Biochemist: The target is 7455_t:CDS:1, from Ambispora: MKNENNNPNTTKKPEYIVGPWSEEEDKRLQELFSIYDKQWHLISLALKETRSYKQIRERWVNHLDPKLNKDPLSDEEKAMILRLYDAMGPKWALIAKTLPARGRTPLMIRNFWYSEQRTESTRIQAKMSIEAILNNDPQPTKDLVIRNKRRRTNSMTR

The starting minibinder is: PSKLIRQLIRAVRDLKEQIEEAKEGDPEEGYEILKELRSNLKTIVKMLKELGEKASEDLKEEVKEVVEEAEEILKDLKEDIKELKKKAFG

In silico complex, binder last:
């Protein structure tokens, strides 16, 4: 049936580009932001709807905003993030606002925390393996990696 | 102008989905997103009203319906923003 060709009121979504942003796209977004501020839908229209509102907002907030502090986290910041997580849990936006340095995003905080958990898990596992070898034990039987949020649910089901 | 009007109508419909997504996520991030979406929707409504005055009769009627829908969404958004603020900071 070919009757769909005459439906002028169809509000079909554009086909958005998927994948990394080019330098030209970034430059264009920066220019449009100076005109439209956070009017993401107008920016999307000005980009000929090649990127959605969500893609544009995400790119700006996490990558292009001049207020972003892209320097590596300091040791003081790292310690404070861990203390704040222990006190309030995974409230990444609140943790970011509490840090003395400006320009840290919730994503930066969350990525650091998960990276820290992977490093700690690896270090503990390596230590346990060395201790088992030195003591000639068949295997340590416990998962010693402790996380407030996850507690290694898979290890809890043994 | 007809193309632009239809793009703005689609944007109103996209905003409905985006509002629901923001309400389901992290409350503090959702609060910021809803404030942005409210600002965007107000601007889109203003543009639709201005452009719609010079549209064809069929398009004028669709613009009128979408503007009424958008104004209802703005009313609900005001309450959604209050609720999300309380959830994020309360």
């Amino acid at each position: 049936m070919k009757n769909e060709n005459n439906n002028p009121n169809t509000t079909k979504k554009p086909e958005y580009i998927v994948g990394p942003w080019s330098e030209e796209e970034d430059k264009r977004l920066q220019e449009l932001f100076s005109i439209y501020d956070k009017q993401w839908h107008l920016i999307s229209l000005a980009l000929k709807e090649t990127r959605s509102y969500k893609q544009i907002r995400e790119r700006w907030v996490n990558h292009l905003d001049p207020k972003l502090n892209k320097d590596p986290l300091s040791d003081e910041e790292k310690a404070m993030i861990l203390r704040l997580y222990d006190a309030m849990g995974p409230k990444w936006a609140l943790i970011a606002k509490t840090l003395p340095a400006r320009g840290r995003t919730p994503l930066m905080i969350r990525n650091f925390w998960y990276s820290e958990q992977r490093t700690e898990s690896t270090r503990i596992q390596a230590k346990m393996s060395i201790e088992a070898i030195l003591n000639n034990d068949p295997q340590p039987t416990k998962d010693l990696v402790i996380r407030n949020k996850r507690r290694r649910t898979n290890s809890m089901t043994r | 102008p007809s193309k632009l009007i239809r793009q703005l109508i689609r944007a109103v419909r996209d905003l409905k989905e985006q509002i629901e997504e923001a309400k389901e996520g992290d409350p503090e991030e959702g609060y910021e997103i809803l404030k942005e979406l409210r600002s965007n929707l107000k601007t889109i409504v203003k543009m639709l009203k201005e452009l719609g005055e010079k549209a064809s009769e069929d398009l004028k009627e669709e613009v009128k319906e979408v503007v009424e829908e958008a104004e209802e969404i703005l009313k609900d958004l005001k309450e959604d923003i209050k609720e999300l603020k309380k959830k994020a900071f309360g």

Structural biologist: Every structure and outcome here comes from computed predictions, with no measured affinities behind them.

Biochemist: The first step changes the binder's Arg13 to Pro and Gln18 to Ser. Is predicted binding better or worse?

Structural biologist: Worse, so the starting design remains our baseline. In helix 1, Ser18 still rests against the target's Tyr53 but lacks the glutamine's hydrogen bond to target His41. Arg13 only grazes the target, though proline there may strain the helix. Either replacement could be responsible.

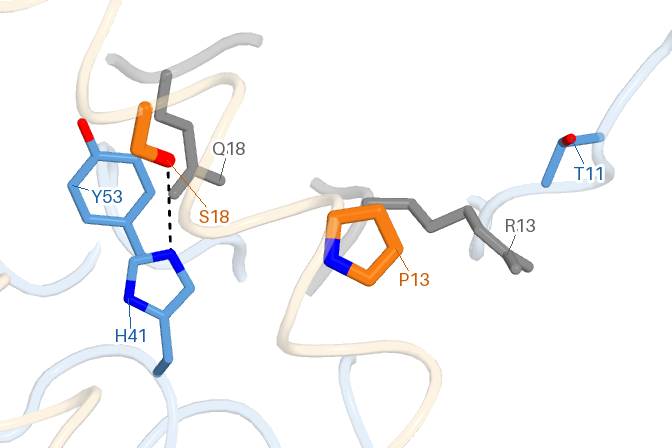
Gln18 to Ser and Arg13 to Pro, with old side chains gray, new ones orange, and target Thr11, His41 and Tyr53 blue. Dashes in these pictures mark polar contacts in a single prediction; some don't hold up in repeat predictions, and the text doesn't count them.

Biochemist: Does the variant with Glu36 to Phe and Asn40 to Thr outperform the baseline?

Structural biologist: No, it is predicted to underperform. In helix 2, Glu36 forms salt bridges with the target's Lys38 and Arg57 and a hydrogen bond with its Trp40, none of which phenylalanine can supply. Thr40 also gives up the asparagine's hydrogen bonds to target Lys38, Trp40 and His41, and the binder shifts. Disrupting this polar network is the likely cost.

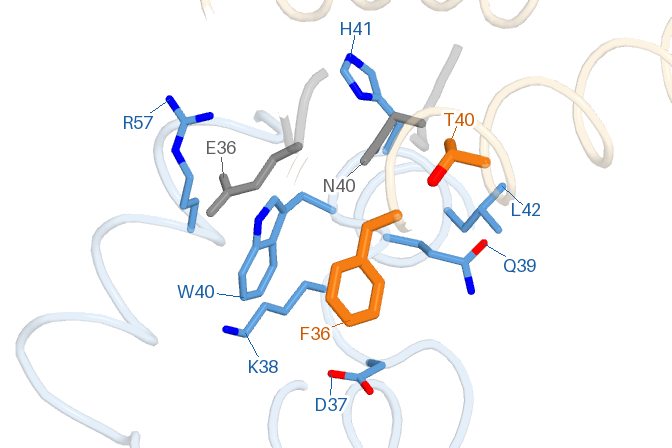
Asn40 to Thr and Glu36 to Phe, with target Lys38, Gln39, Trp40, His41 and Arg57.

Biochemist: With Glu32 to Tyr and Ile44 to His, does the binder lose affinity?

Structural biologist: Yes, predicted affinity drops sharply. In the baseline's helix 2, Glu32 just reaches target Arg57, and Ile44 lies against target His41. The variant cannot be placed reliably, so there are no new contacts to explain the drop.

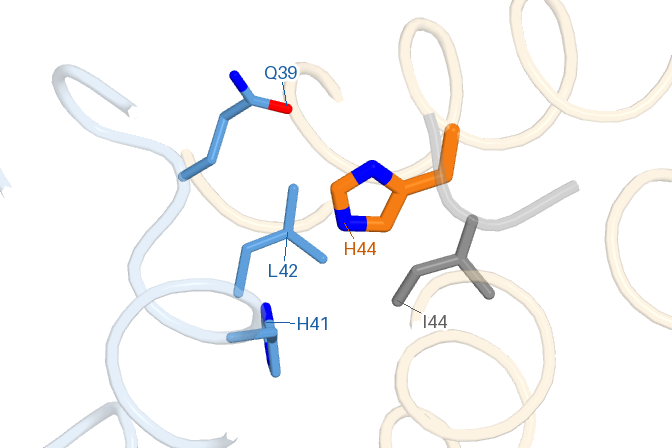
Ile44 to His, near target Gln39, His41 and Leu42.

Biochemist: Say whether Gln18 to Asp raises predicted binding.

Structural biologist: It does, and this becomes the baseline. Asp18 keeps the hydrogen bond to target His41 and the contact with target Tyr53, so its own partners don't explain the gain. A negative charge may suit a site so near the target's Lys54. Among other adjustments, binder Glu29 gains a salt bridge to target Arg57.

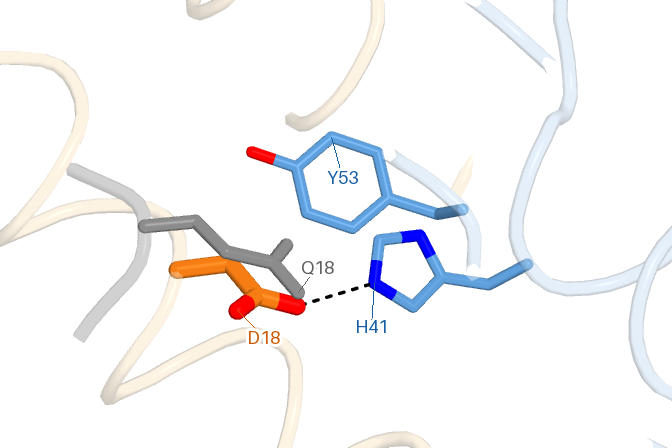
Gln18 to Asp, beside target His41 and Tyr53.

Biochemist: Can you tell me whether Leu15 to Ile with Asp18 to Arg improves or worsens binding?

Structural biologist: It worsens predicted binding greatly. Ile15 touches target His41 just as leucine does. Arg18, however, loses the hydrogen bond to that histidine and brings a positive charge close to target Lys54. Repulsion is a plausible cause, and it fits the preference for aspartate here.

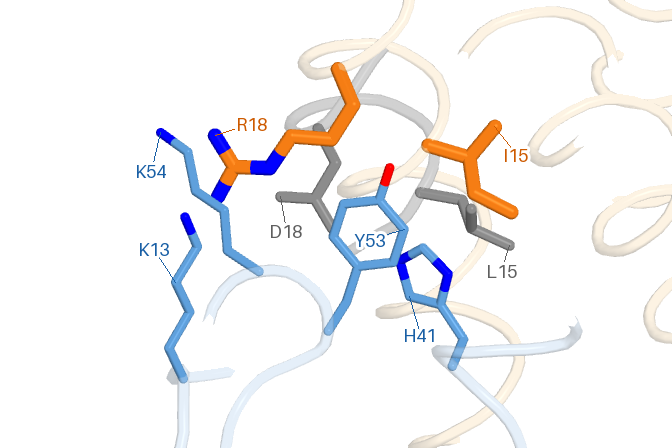
Asp18 to Arg and Leu15 to Ile, with target Lys13, His41, Tyr53 and Lys54.

Biochemist: Tell me whether Glu28 to Ala with Glu65 to Ser leaves binding better or worse.

Structural biologist: Neither; predicted binding looks about equal, and the baseline stands. In helix 2, Ala28 loses the salt bridge to the target's Lys97 and only brushes its Ala93, while binder Phe89 picks up a contact with target Leu94. Position 65, in helix 3, has no lasting target contact either way. That salt bridge appears dispensable.

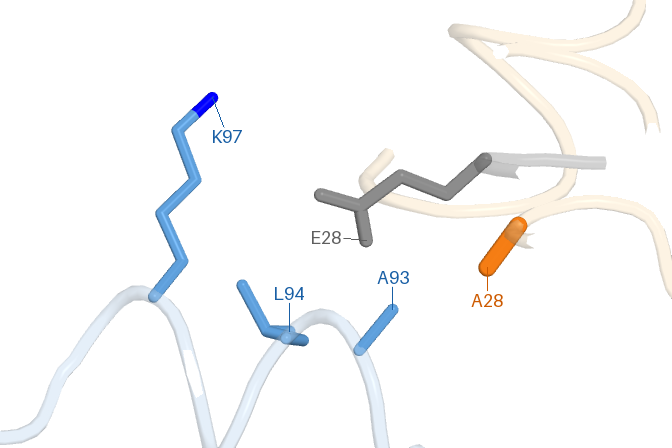
Glu28 to Ala, near target Ala93, Leu94 and Lys97.

Biochemist: Does Ala11 to Tyr with Asp26 to Glu outperform the baseline?

Structural biologist: Yes, it does in the prediction, and both replacements are carried forward. Neither old residue engages the target consistently. Now Tyr11, in helix 1, lies against the target's His41 and Leu45 and hydrogen bonds to its Glu49, while Glu26 reaches from a loop to target Trp92. The longer side chains probably extend the interface, though this step cannot divide the credit.

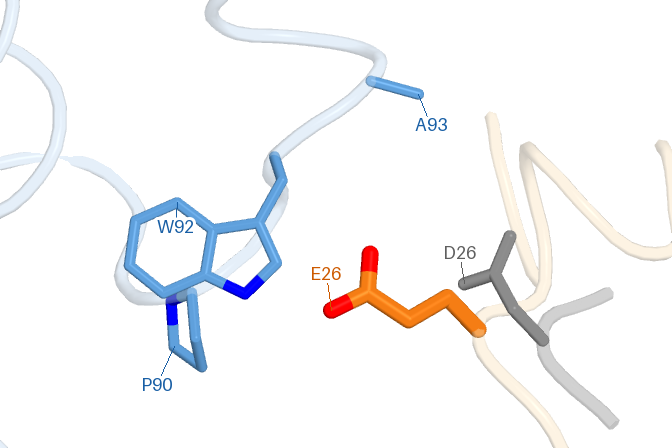
Asp26 to Glu, with target Pro90, Trp92 and Ala93.

Biochemist: Does the variant with Arg10 to Ser and Ile44 to Val lose affinity?

Structural biologist: Yes, the predicted loss is large. From helix 1, Arg10 touches the target's Lys13 and Pro14 and forms a salt bridge with its Glu49. Serine keeps none of this, and the binder shifts, although Val44 still meets target His41. The contacts point toward position 10, but the smaller valine may contribute.

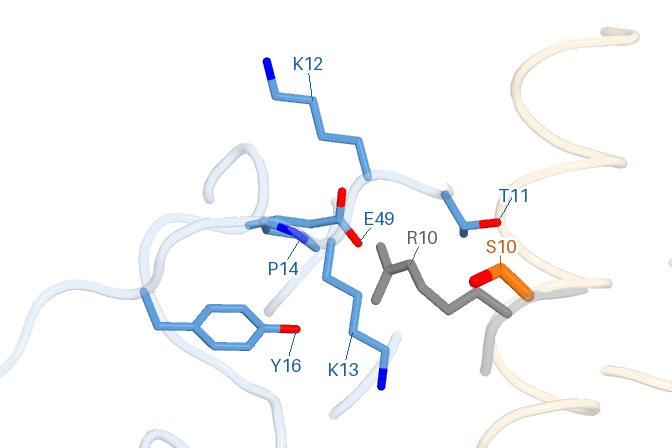
Arg10 to Ser, with target residues including Lys13, Pro14 and Glu49.

Biochemist: Say whether Glu28 to Asp with Glu36 to Ile raises binding.

Structural biologist: It doesn't; it lowers predicted binding a great deal. In the baseline, Glu28 rests on target Ala93, while Glu36 bonds with target Lys38, Trp40 and Arg57. The variant has no trustworthy placement to inspect. Since position 28 tolerates alanine, I suspect the loss of the acid at 36, though the pair doesn't isolate it.

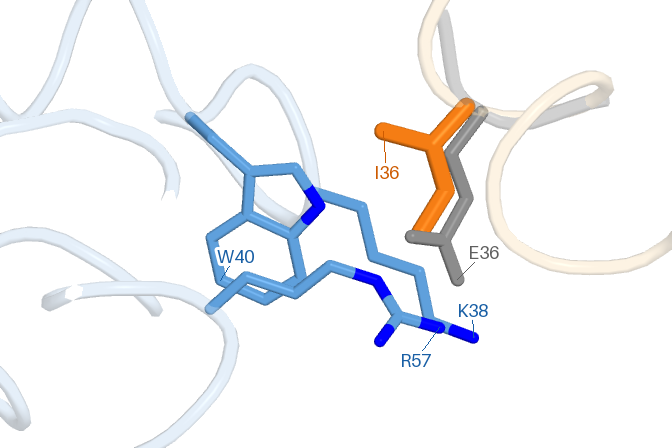
Glu36 to Ile, with the variant laid onto the baseline's pose beside target Lys38, Trp40 and Arg57.

Biochemist: Does Glu26 to Gln with Ile44 to Ser improve or worsen binding?

Structural biologist: Neither; the prediction looks neutral, and the baseline stays. Gln26 remains against target Trp92 and hydrogen bonds to the backbone there and at Pro90. Ser44 exchanges a nonpolar contact with target His41 for a hydrogen bond. Apparently position 26 can do without a charge, and position 44 need not be hydrophobic.

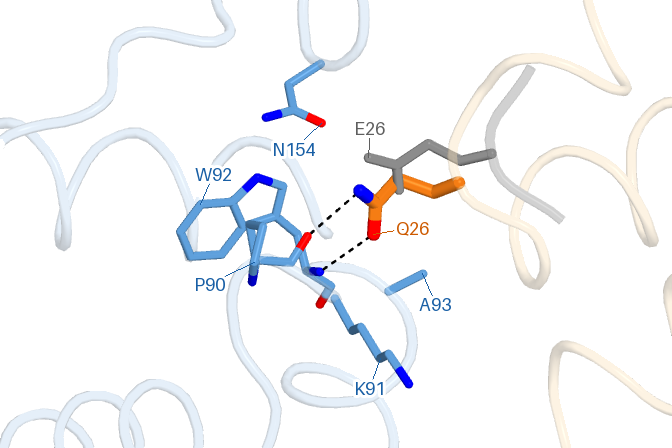
Glu26 to Gln, with target Pro90, Lys91, Trp92 and Ala93.

Biochemist: Tell me whether Tyr11 to Ile with Glu26 to Asp leaves binding better or worse.

Structural biologist: Computed binding is about equal, so neither replacement is kept. Ile11 still covers the target's His41 and Leu45, without the hydrogen bond to its Glu49, while Asp26 scarcely reaches target Trp92. Because position 26 is back to its starting residue at no clear cost, nonpolar bulk at 11 may account for much of the earlier gain.

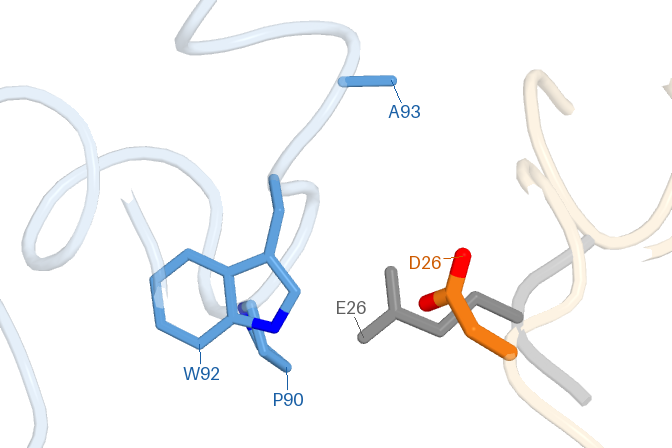
Glu26 to Asp, near target Pro90, Trp92 and Ala93.

Biochemist: Does the Phe89 to Tyr variant outperform the baseline?

Structural biologist: No, they are predicted to perform alike, and phenylalanine stays. At the end of helix 3, Phe89 only skims target Lys97. Tyrosine hydrogen bonds to that lysine and leans on target Leu94. These additions bring no evident benefit, perhaps because the new bond merely replaces bonds to water.

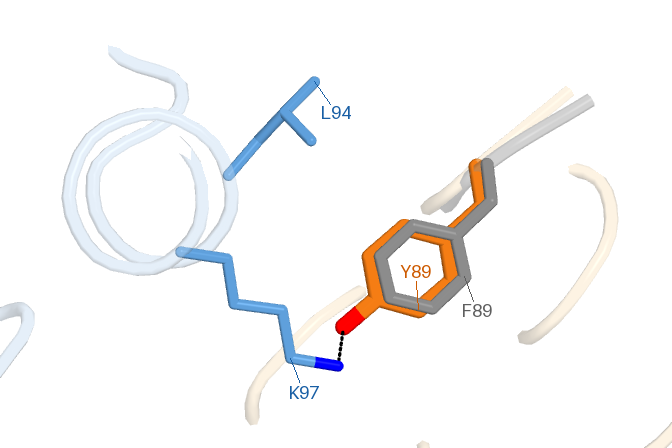
Phe89 to Tyr, beside target Leu94 and Lys97.

Biochemist: With Arg6 to Met and Ile33 to His, is affinity lost?

Structural biologist: Yes, modelled affinity falls steeply. Position 6, in helix 1, makes no consistent target contact with either residue. In helix 2, Ile33 lies against target Arg57, but histidine loses that contact, and the binder sits differently on the target. That suggests the nonpolar side chain at 33 helps seat it, without excluding an effect from position 6.

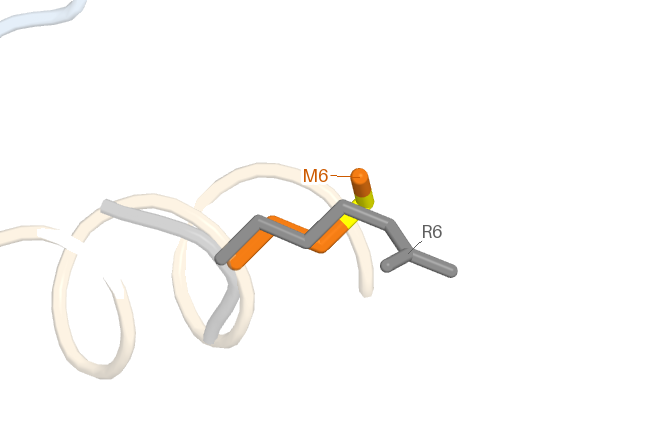
Arg6 to Met, with the old binder laid onto the new pose and no target residue close enough to draw.

Biochemist: Say whether Leu15 to Arg with Ser39 to Ala raises binding.

Structural biologist: It doesn't; predicted binding is far lower. In helix 1, Arg15 hydrogen bonds to target His41, which leucine only brushes. In helix 2, Ala39 gives up a hydrogen bond to target Gln39, and Glu36 loses its salt bridge to target Lys38. These changes don't clearly explain so large a drop, though added positive charge may be unwelcome on this basic surface.

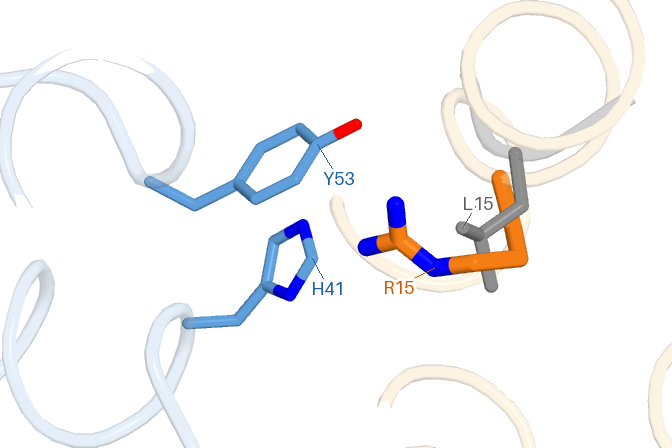
Leu15 to Arg, with target His41 and Tyr53.

Biochemist: Can you tell me whether Glu28 to Ala with Asn40 to Ala improves or worsens binding?

Structural biologist: It improves predicted binding, and both join the baseline. Ala28 nestles against target Ala93 and Leu94, while binder Glu32 gains a salt bridge to target Lys97. Ala40 still touches target Gln39 but sheds the asparagine's hydrogen bonds, and binder Thr43 now meets target Leu42. Smaller side chains may let helix 2 settle more comfortably. Alanine at 28 is neutral in an earlier pairing, which hints at position 40, but that comparison uses a different baseline.

The bonds from binder Ser39 to target Gln39 and from binder Glu36 to target Lys38 disappear here too, so neither seems essential.

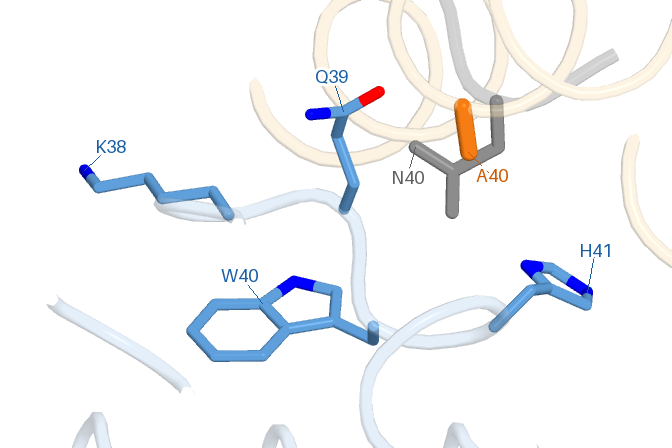
Asn40 to Ala, with target Lys38, Gln39, Trp40 and His41.

Biochemist: Is binding better or worse with Asp18 to Phe and Ser39 to Gln?

Structural biologist: Far worse, by prediction. In this baseline, Asp18 hydrogen bonds to target Tyr53 and forms a salt bridge with target Lys54. Phenylalanine touches both but can make neither bond, and binder Leu37 loses contact with that tyrosine. The binder's position 39 hardly engages the target before or after, so removing the acid is the likelier cause.

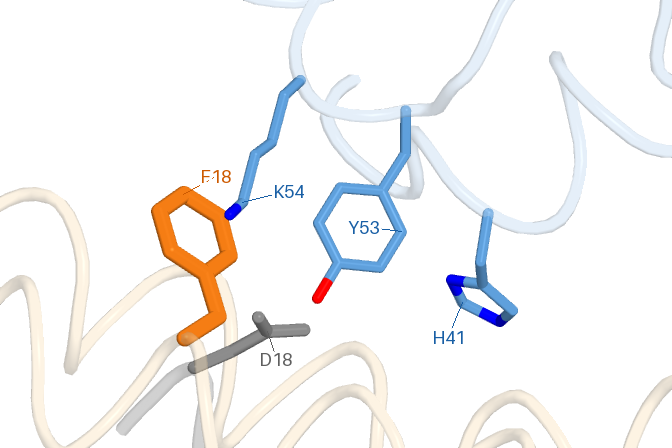
Asp18 to Phe, near target His41, Tyr53 and Lys54.

Biochemist: Does Arg10 to Tyr with Leu15 to Met outperform the baseline?

Structural biologist: No, they are expected to bind alike, and the baseline is unchanged. Tyr10 loses the salt bridge to target Glu49 and just reaches target Lys13, while Met15, like leucine, only grazes target His41. Binder Tyr11 gains a hydrogen bond to that histidine's backbone, which may compensate. So the earlier drop with serine at 10 cannot simply be blamed on a missing salt bridge.

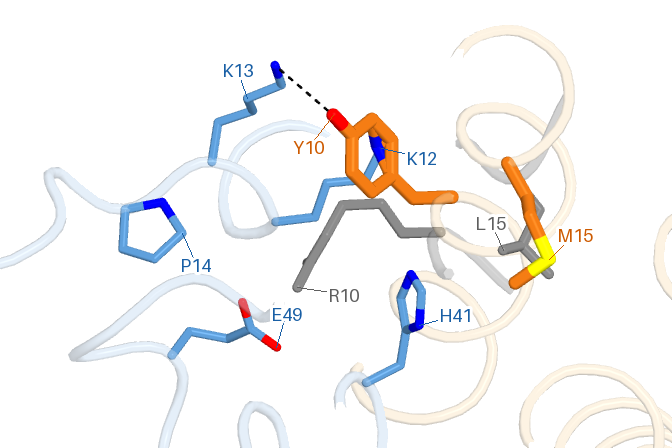
Arg10 to Tyr and Leu15 to Met, with target Lys13, Pro14, His41 and Glu49.

Biochemist: Does Glu36 to Ile on its own cost affinity?

Structural biologist: Yes, predicted affinity falls a long way. Glu36 hydrogen bonds to target Trp40 and pairs with target Arg57, and isoleucine can do neither. No reliable arrangement emerges for the variant, but this time the effect belongs to one replacement. Every variant with a nonpolar residue here fares worse, suggesting that the glutamate anchors the interface.

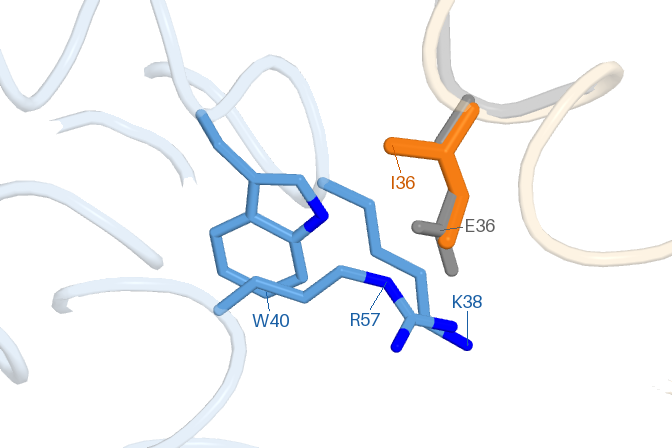
Glu36 to Ile, with the variant laid onto the baseline's pose near target Lys38, Trp40 and Arg57.

Biochemist: Which design is best overall?

Structural biologist: The one carrying Ala11 to Tyr, Gln18 to Asp, Asp26 to Glu, Glu28 to Ala and Asn40 to Ala. It is predicted to bind far better than the start, with a confidently modelled interface.

Its sequence is: PSKLIRQLIRYVRDLKEDIEEAKEGEPAEGYEILKELRSALKTIVKMLKELGEKASEDLKEEVKEVVEEAEEILKDLKEDIKELKKKAFG

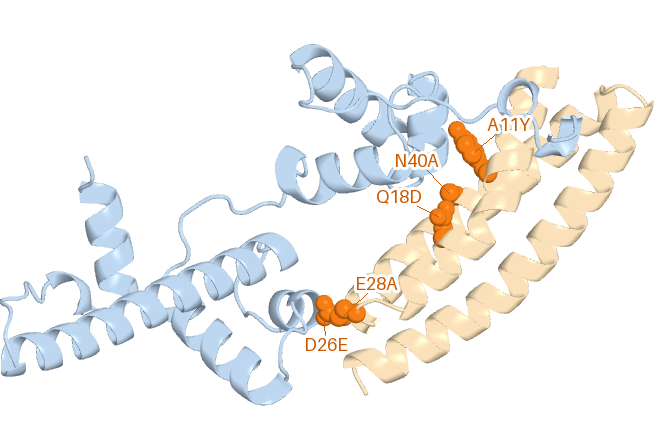
The whole final complex, with the target pale blue, the binder pale orange, and side chains that differ from the start as orange spheres.

Biochemist: What does this target want from a binder?

Structural biologist: The predictions favor acids facing its basic residues: Glu36 against the target's Arg57 and Trp40, and Asp18 against its Lys54 and Tyr53. They also favor a bulky side chain at 11, tyrosine or isoleucine, over target His41 and Leu45, and probably nonpolar Ile33 against target Arg57. Alanines at 28 and 40 do well together, and either glutamate or glutamine at 26 reaches target Trp92.

They argue against nonpolar residues at 36 and against arginine or phenylalanine at 18. Arginine at 15, serine at 10 and histidine at 33 or 44 are also suspect, though each appears only alongside another replacement. Extra hydrogen bonds alone are a poor guide: adding one at 89 leaves predicted binding level, while the best design gives up several at 40.